# An antibody at the lysine-rich face of IbaG

Look first at one lysine, perched at the end of a helix just before a pair of loop leucines. It belongs to our target, the acid stress protein IbaG from Buchnera aphidicola, and our binder is an antibody Fv.

Here is the target: MKLLHTEIKNILKNKLLLKEIIIKGFEKNIEIIAIGQIFLNLKQVQRQKIIYAPLMKYFENNDIHSICIEAYTLKEWSKIQKKM

And here is the starting design: VH: EVQLQQSGPELVQPGASVKISCKTSGYNFVVYKMHWVKQSHGKSLEWIGGIFPVDGQTSYKQSFKDKATLTVDKSSSTAYMELNSLTSEDSAVYYCATGTFDYWGQGTLVTVSA VL: DILLTQSPAILSVSPGERVSFSCRASQSVGTNLHWFQQRINGSPRLLIEYARFRQSGIPSRFSGSGSGTDFTLTINSVESEDIADYYCQQSQSEPLTFGSGTKLEIK

Folding the sequences together gives this model.
């Protein structure tokens, strides 16, 4: 469980400039919160594809069943944190 | 189809500078890190550094910090590496490669002659 | 810097034989270890990423295993097209480093 989360985090950090990556979930059902300016001016579908693409091999090998992705700019994430 | 097309071979004099281009297509250039690798005559592969095109943030192997400068032009999806103060030890093939090295350029031969 | 030691420097085998390439890291890299093939006059080609994931288009005779410090690339039935240099590379920490390579020769 934590090893899979660490692998996913490493893949995303190695490929993408992200401010923060939060990996949650249980077993093969993964939730990712990704924060970065790379999402600026991108629609959600485009943001999803950016995160999803490097992880496709994990679906092909049945290491991941499902993935839920939330992708935010720094500004968007700041607004979410204020509501908490 | 992802393509990384590097500029052609360079024959240069010691002390000169060279700027190698790496023109990309077929993927989102701005989003993914770009790496540069040196391969000396003798087959060792040596990581030079990397650049994030989104903001130009770079990292370098310490031995290349004063030798190489990495830049990008987002509008043309092109990465550049400039090598300065060339010596015979800089004669090598230089590669650009995408984030986890899944795609590589064809290499650029740099020859520094006396 | 993480040193990657590849052994042996040269492997000489007959077609159809099983061959294994060894890569040892000077400190743990977890699963952040990748394998490349380089044919003469060619660019490096990613074979296996993150120790065990075969890249799209790579023949199933190639496989990878290991974690921590000891890693193996295996070709279960060598073919003549596999004549090449093979490199391991770690992405655990910068500077990214490559092993010195193992040359595969076919008898």
């Amino acid at each position: 469980m934590k090893l899979l989360h660490t692998e996913i985090k490493n893949i995303l950090k190695n490929k993408l400039l992200l401010k923060e990556i939060i990996i949650k979930g249980f077993e093969k059902n993964i939730e990712i919160i990704a924060i970065g300016q790379i999402f600026l001016n991108l629609k959600q579908v485009q943001r999803q594809k950016i995160i999803y693409a490097p992880l496709m091999k994990y679906f092909e090998n049945n290491d991941i069943h499902s993935i839920c992705i939330e992708a935010y700019t720094l500004k968007e994430w700041s607004k979410i944190q204020k509501k908490m | 189809e992802v393509q990384l097309q590097q500029s052609g071979p360079e024959l240069v004099q010691p002390g000169a500078s060279v700027k190698i281009s790496c023109k990309t297509s077929g993927y989102n250039f701005v989003v993914y890190k770009m790496h540069w690798v040196k391969q000396s005559h003798g087959k060792s592969l040596e990581w030079i550094g990397g650049i994030f095109p989104v903001d130009g943030q770079t990292s370098y192997k310490q031995s290349f910090k004063d030798k190489a400068t990495l830049t990008v032009d987002k509008s043309s999806s092109t990465a550049y590496m400039e090598l300065n103060s060339l010596t015979s030890e800089d004669s090598a093939v230089y590669y650009c490669a995408t984030g986890t090295f899944d795609y590589w350029g064809q290499g650029t031969l740099v020859t520094v002659s006396a | 810097d993480i040193l990657l030691t590849q052994s042996p420097a040269i492997l000489s085998v007959s077609p159809g034989e099983r061959v294994s390439f060894s890569c040892r890291a000077s400190q743990s890299v977890g699963t952040n270890l990748h394998w490349f093939q380089q044919r003469i006059n060619g660019s490096p080609r990613l074979l296996i990423e993150y120790a065990r994931f075969r890249q799209s288009g790579i023949p199933s005779r190639f496989s990878g295993s290991g974690s921590g410090t000891d890693f193996t690339l295996t070709i279960n039935s060598v073919e003549s097209e596999d004549i090449a240099d093979y490199y391991c590379q770690q992405s655990q920490s910068e500077p990214l480093t490559f092993g010195s390579g193992t040359k595969l020769e076919i008898k």

Every structure and binding effect we discuss is a computed estimate that would take experiments to confirm. Numbering runs sequentially along each chain. Antibody residues are marked VH or VL, and unmarked residues belong to the target.

Our lysine is K15. VH surrounds it and covers the neighbouring L16 and L17, while VL lies across E7, N10, N14, K57 and Y58. We compare each mutant with the incumbent, the best design so far.

## The flanks of the site and the space around K15

Predicted binding strength for the VH D55N, VL E49D mutant is higher than for the starting design. Framework residue VL E49 only grazes K57, whereas the shorter aspartate forms a salt bridge with it. In CDR-H2, VH N55 sheds a charge and lightly touches Q37 as well as L17. Either mutation could be responsible, and both go into the new incumbent.

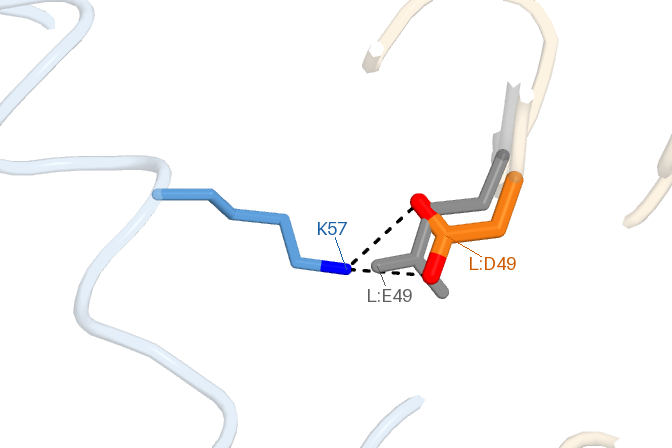
VL E49D beside K57, with the old side chain in gray, the new one in orange and the target in blue. Only one of the repeated predictions is pictured each time, with dashes for its possible hydrogen bonds; the discussion ignores those that don't recur across predictions.

Now we make a change in CDR-H3, VH G99R, and the computed outcome is a steep decline in binding. The glycine just brushes N14 and K15. Arginine brings its own positive charge up to the lysine, and repulsion is the likely cost.

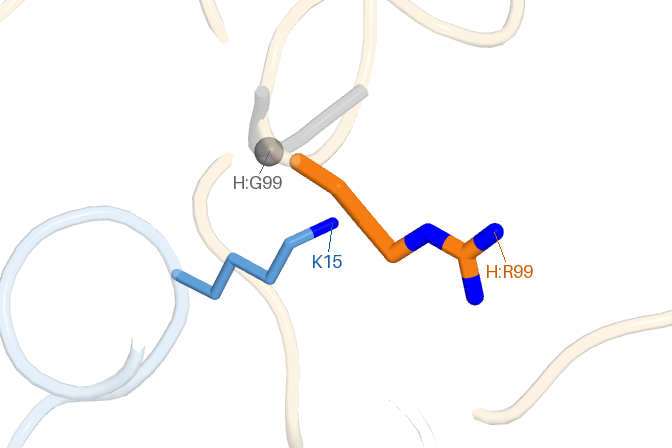
VH G99R and the target's K15.

With VH Y32Q and VL F53N, the antibody is predicted to bind less readily. Two aromatic rings give way to small amides. In CDR-H1, VH Q32 keeps K15 but loses L16, and in CDR-L2, VL N53 keeps K57 but loses Y58. The salt bridge from VH D102 to K15 also goes, so the blame is hard to assign.

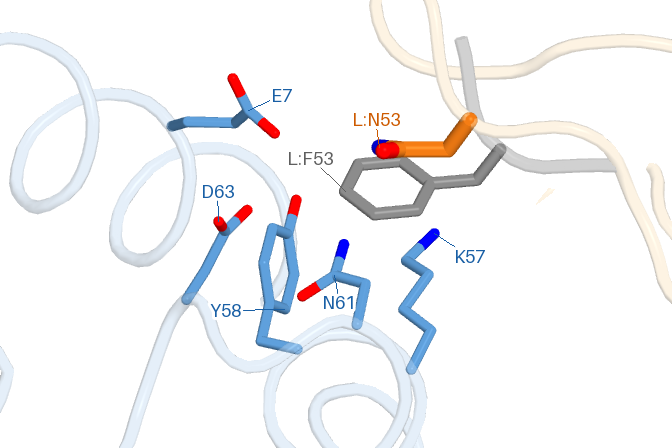
VL F53N among E7, K57, Y58, N61 and D63.

For VH Y32L alone, predicted affinity stays about level. Tyrosine rests against K15 and L16, while leucine hardly reaches them. Apparently this design can spare the ring's close fit. A tie is not enough to replace the incumbent, so the tyrosine stays.

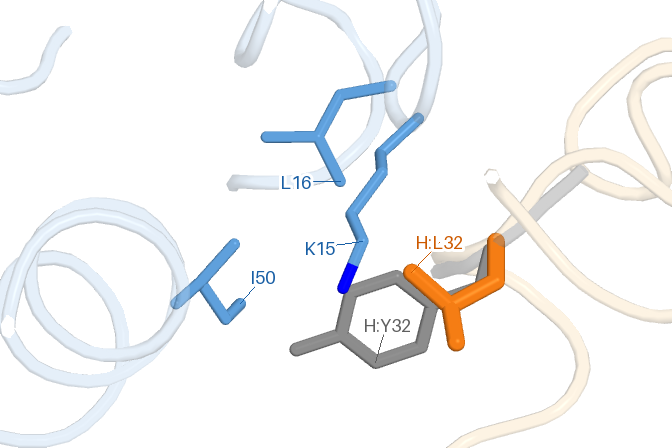
VH Y32L with K15, L16 and I50.

Modelled binding for the VH Q57D, VH G99F mutant also seems level with the incumbent. VH 57 skims L17 either way. Unlike glycine, VH F99 lies against K15 and P54, and its backbone hydrogen-bonds to K15. Meanwhile VH V54 slips off L17 and Q37, and VL R52 loses D63, perhaps cancelling the gain. There is evidently room for bulk at VH 99, which suggests that arginine's trouble is its charge.

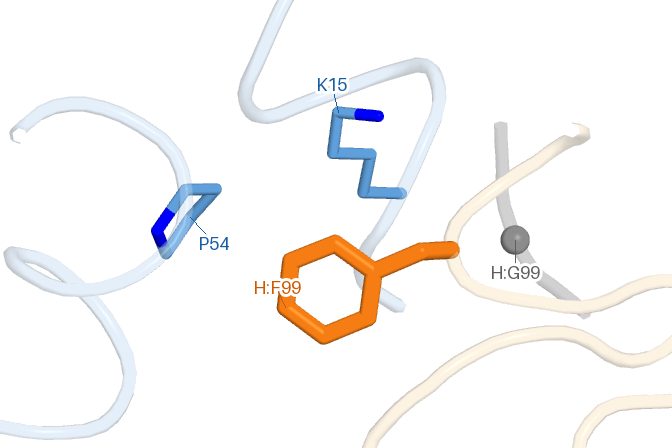
VH G99F next to K15 and P54.

## The leucine loop and its neighbours

Next we change the tip of CDR-H2 with VH V54R, and the predicted result is a large drop in binding. Valine nestles among L17, Q37 and I38. Arginine trades that fit for hydrogen bonds to the backbone of Q37 and I38. These seem a poor substitute for a compact hydrophobic group, probably because water already satisfies a charged side chain well.

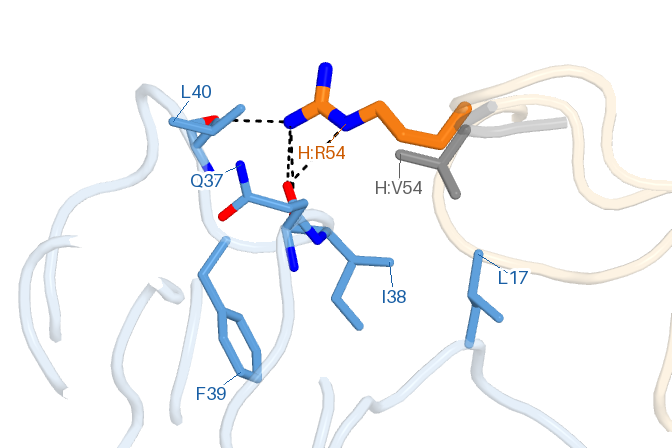
VH V54R near L17, Q37, I38, F39 and L40.

Carrying VH Y32K and VL N32M, the antibody is expected to bind far less readily. Where tyrosine covers K15 and L16, the new lysine sets like charges side by side, and the backbone hydrogen bond between VH K33 and K15 breaks. In CDR-L1, methionine extends the asparagine's contact with N10 to N14, while VL Y50 loses its bond to N14. Repulsion would echo VH G99R, though the methionine may contribute.

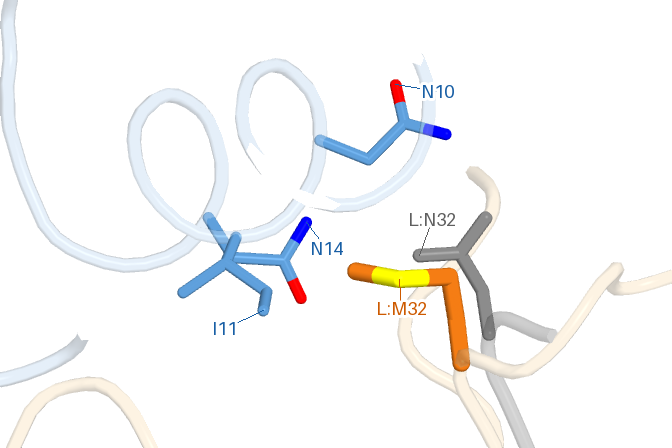
VL N32M with N10, I11 and N14.

For VH F52H with VH D102P, computed affinity holds roughly steady. Phenylalanine covers both leucines, and histidine keeps only L17. Proline gives up the salt bridge to K15, but VH T100 picks up a hydrogen bond to that lysine and a contact with N14. Such compensation may be why the bridge proves dispensable here. We keep neither mutation.

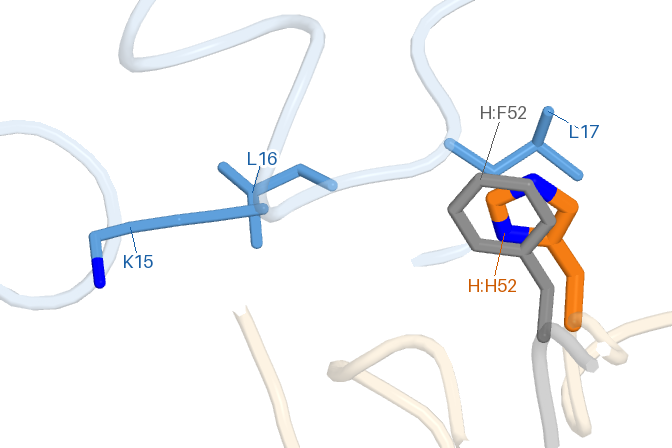
VH F52H alongside K15, L16 and L17.

Binding for the VH N55Y, VH D102E mutant is predicted to be stronger than for the incumbent. Where asparagine makes only glancing contact, tyrosine settles against L17 and Q37 and hydrogen-bonds to the Q37 backbone. A ring with a polar tip suits such a mixed surface. VH E102 lacks the aspartate's salt bridge in this model, and VH Y32 gains a bond to the I50 backbone. The new tyrosine is the tempting explanation, but it is not tested alone. Both mutations carry forward.

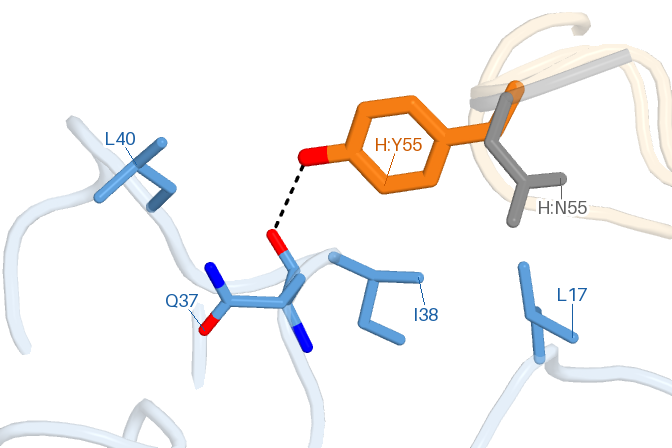
VH N55Y beside L17, Q37, I38 and L40.

## CDR-L2 among the charges

We turn to VL F53R, and the modelled outcome is essentially no change in binding. Phenylalanine lies across K57, Y58 and N61. Arginine keeps Y58 and forms salt bridges with E7 and D63, but its neighbour VL R52 loses D63. It looks like a reshuffling of partners, and the incumbent keeps its phenylalanine.

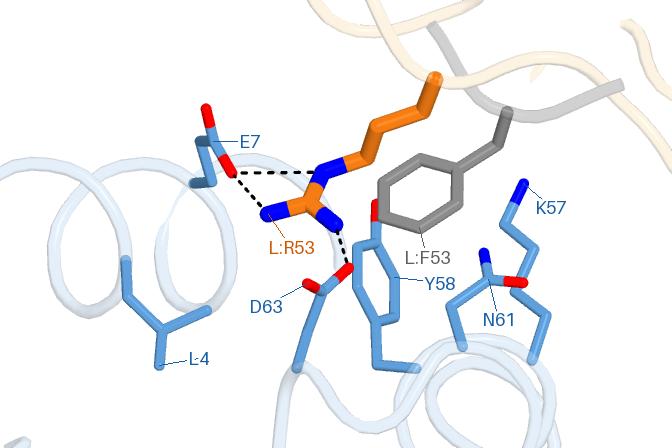
VL F53R with L4, E7, K57, Y58, N61 and D63.

Give that position the opposite charge, VL F53D, and the antibody is predicted to bind much less readily. Aspartate pairs with K57, but it abandons Y58 and sits close to the negative E7. VL R52 again loses D63, now with nothing taking over. Phenylalanine and arginine both reach Y58, while asparagine and aspartate do not, so reach may matter along with charge.

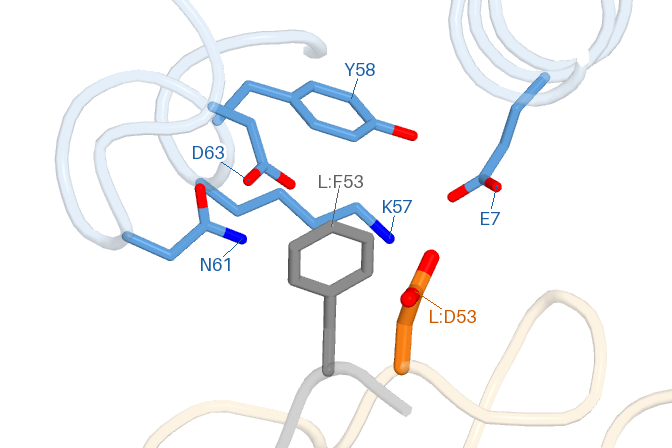
VL F53D amid E7, K57, Y58, N61 and D63.

## The heavy-chain loops and their light-chain partners

For VH Y55D with VH T100M, predicted affinity falls sharply. Restoring the original aspartate removes the tyrosine's hold on Q37 and leaves only a faint touch on L17. In CDR-H3, methionine leans on K15 as threonine does, and VH Y32 loses its bond to I50. The clearest loss is at VH 55, although the bulkier methionine may share the cost.

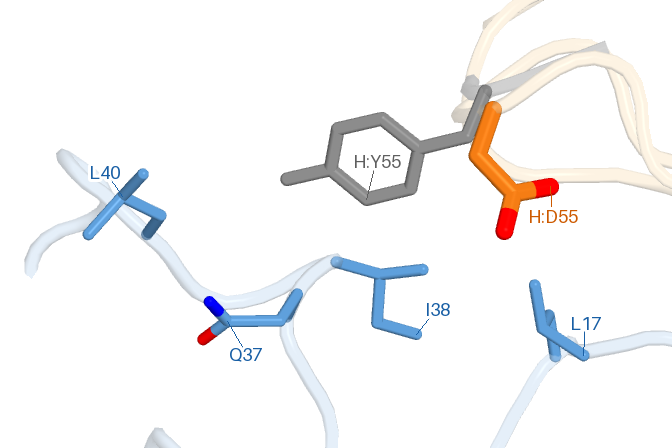
VH Y55D near L17, Q37, I38 and L40.

Computed binding strength for the VH V31D, VL S91P mutant is far below the incumbent's. In CDR-H1, valine sits against I50, whereas aspartate offers this greasy spot a charge and scarcely meets it. In CDR-L3, proline bonds to N10 and N14 through its backbone, but has no hydroxyl to maintain the serine's side-chain bonds. VH Y32 again loses its bond to I50. Either mutation could plausibly do harm.

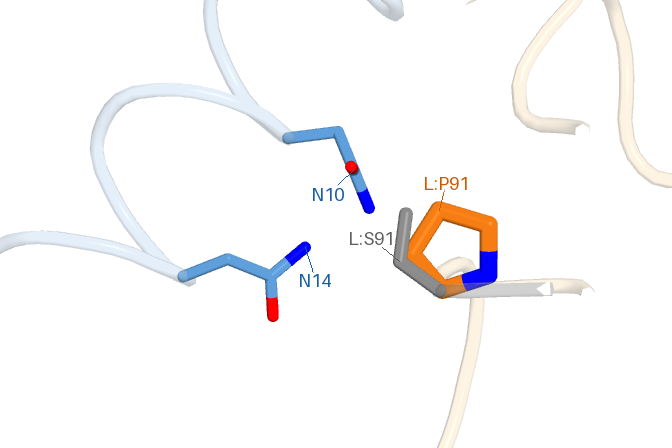
VL S91P facing N10 and N14.

Two adjacent changes, VH Y32L and VH K33Y, bring a severe decline in predicted binding. In the incumbent, VH Y32 touches K15, L16 and the I50 backbone, while VH K33 lies along K15 and bonds to it backbone to backbone. The mutant cannot be placed reliably on the target, so we have no new contacts to read. Since the leucine is tolerated in an earlier incumbent, suspicion falls on VH K33Y or on the combination.

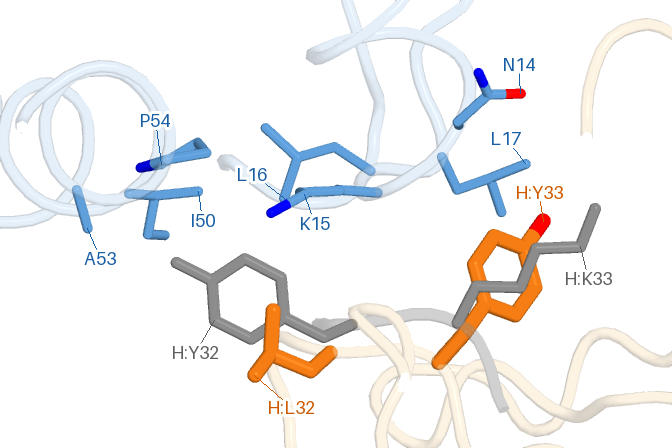
VH Y32L and VH K33Y, with N14, K15, L16, L17, I50, A53 and P54.

With VH F52Y and VL R52T, the antibody is expected to bind less readily. The tyrosine still covers both leucines, though VH V54 and VH Y55 come away from L17. Threonine touches M1 but forfeits arginine's salt bridges to E7 and D63, and VL F53 loses K57. The missing bridges are a likely cause, but the disturbance around L17 could matter too.

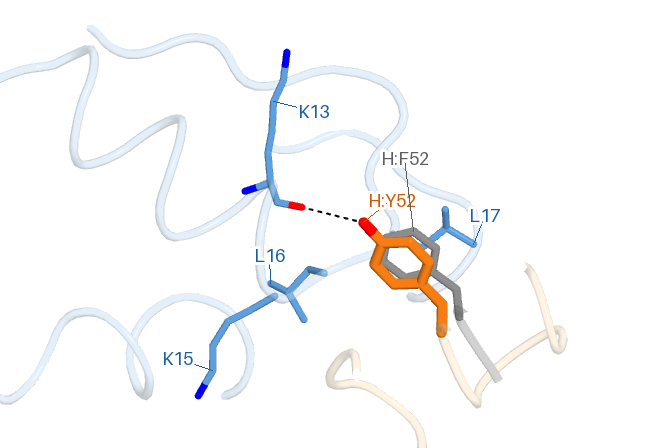
VH F52Y with K13, K15, L16 and L17.

For VL N32S, predicted affinity rises. The asparagine simply rests against N10, whereas the smaller serine makes a hydrogen bond to it. This mutation comes alone, so it earns the credit and joins the incumbent. A short polar group appears to suit the amide of N10, which also fits the poor showing of the mutant with methionine here.

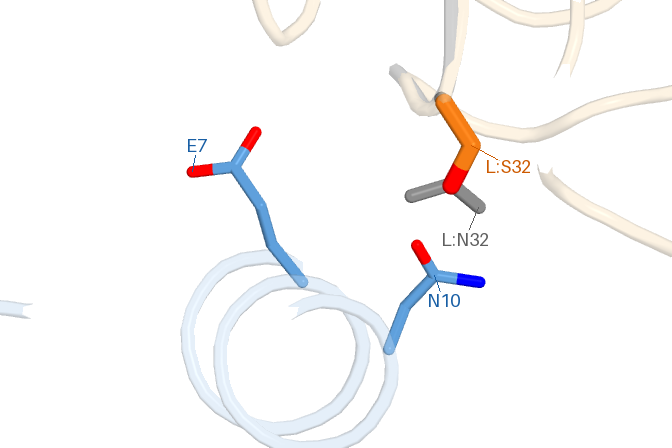
VL N32S beside E7 and N10.

Modelled binding for the VH Y55D, VL V29I mutant is weaker than for the incumbent. Neither residue at VL 29 makes a lasting contact with the target. Aspartate at VH 55 once more lets go of Q37 and only grazes L17, and VH K33 loses its close fit along K15. Two mutants with this reversion now fall short, which supports the tyrosine without quite isolating it.

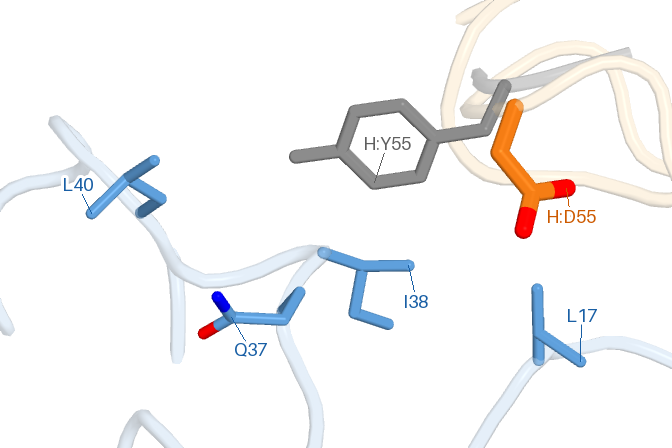
VH Y55D with L17, Q37, I38 and L40.

## What IbaG asks of a binder

The best design overall is the incumbent that emerges from VL N32S: VH: EVQLQQSGPELVQPGASVKISCKTSGYNFVVYKMHWVKQSHGKSLEWIGGIFPVYGQTSYKQSFKDKATLTVDKSSSTAYMELNSLTSEDSAVYYCATGTFEYWGQGTLVTVSA VL: DILLTQSPAILSVSPGERVSFSCRASQSVGTSLHWFQQRINGSPRLLIDYARFRQSGIPSRFSGSGSGTDFTLTINSVESEDIADYYCQQSQSEPLTFGSGTKLEIK

It differs from the start by VH D55Y, VH D102E, VL N32S and VL E49D, and is predicted to bind far better, with a confidently modelled interface. In this model VH E102 does form a salt bridge with K15.

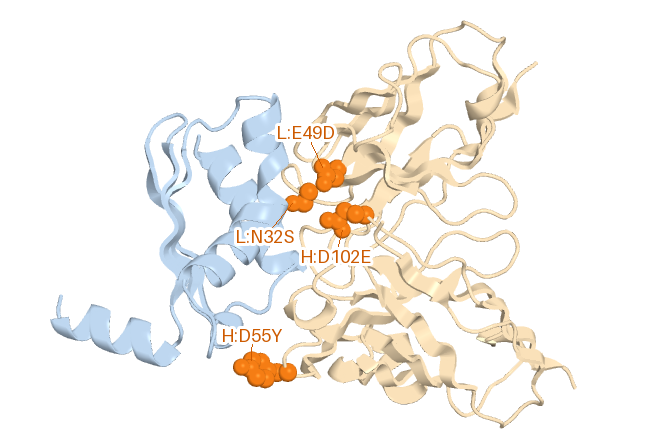
The whole final complex, with the target in pale blue, the antibody in pale orange and the side chains that differ from the start as orange spheres.

Around K15, the predictions favor keeping the backbone pairing made by VH K33 and adding no positive charge at VH 99 or, less certainly, VH 32. An acid at VH 102 can pair with the lysine but seems optional. Over L16, L17, Q37 and I50, they favor uncharged, largely hydrophobic side chains: valines at VH 31 and VH 54, and rings at VH 52 and VH 55. Every mutant that puts a charge at VH 31, VH 54 or VH 55 is predicted to lose ground.

On the VL side, they favor small hydrogen-bonding groups for N10 and N14, with serine at VL 32 and probably VL 91, beside the ring of VL Y50. Charges do best with matched partners, as with VL D49 against K57 and VL R52 against E7 and D63. At VL 53, the predictions favor a side chain large enough to reach Y58, and warn against an acid so close to E7.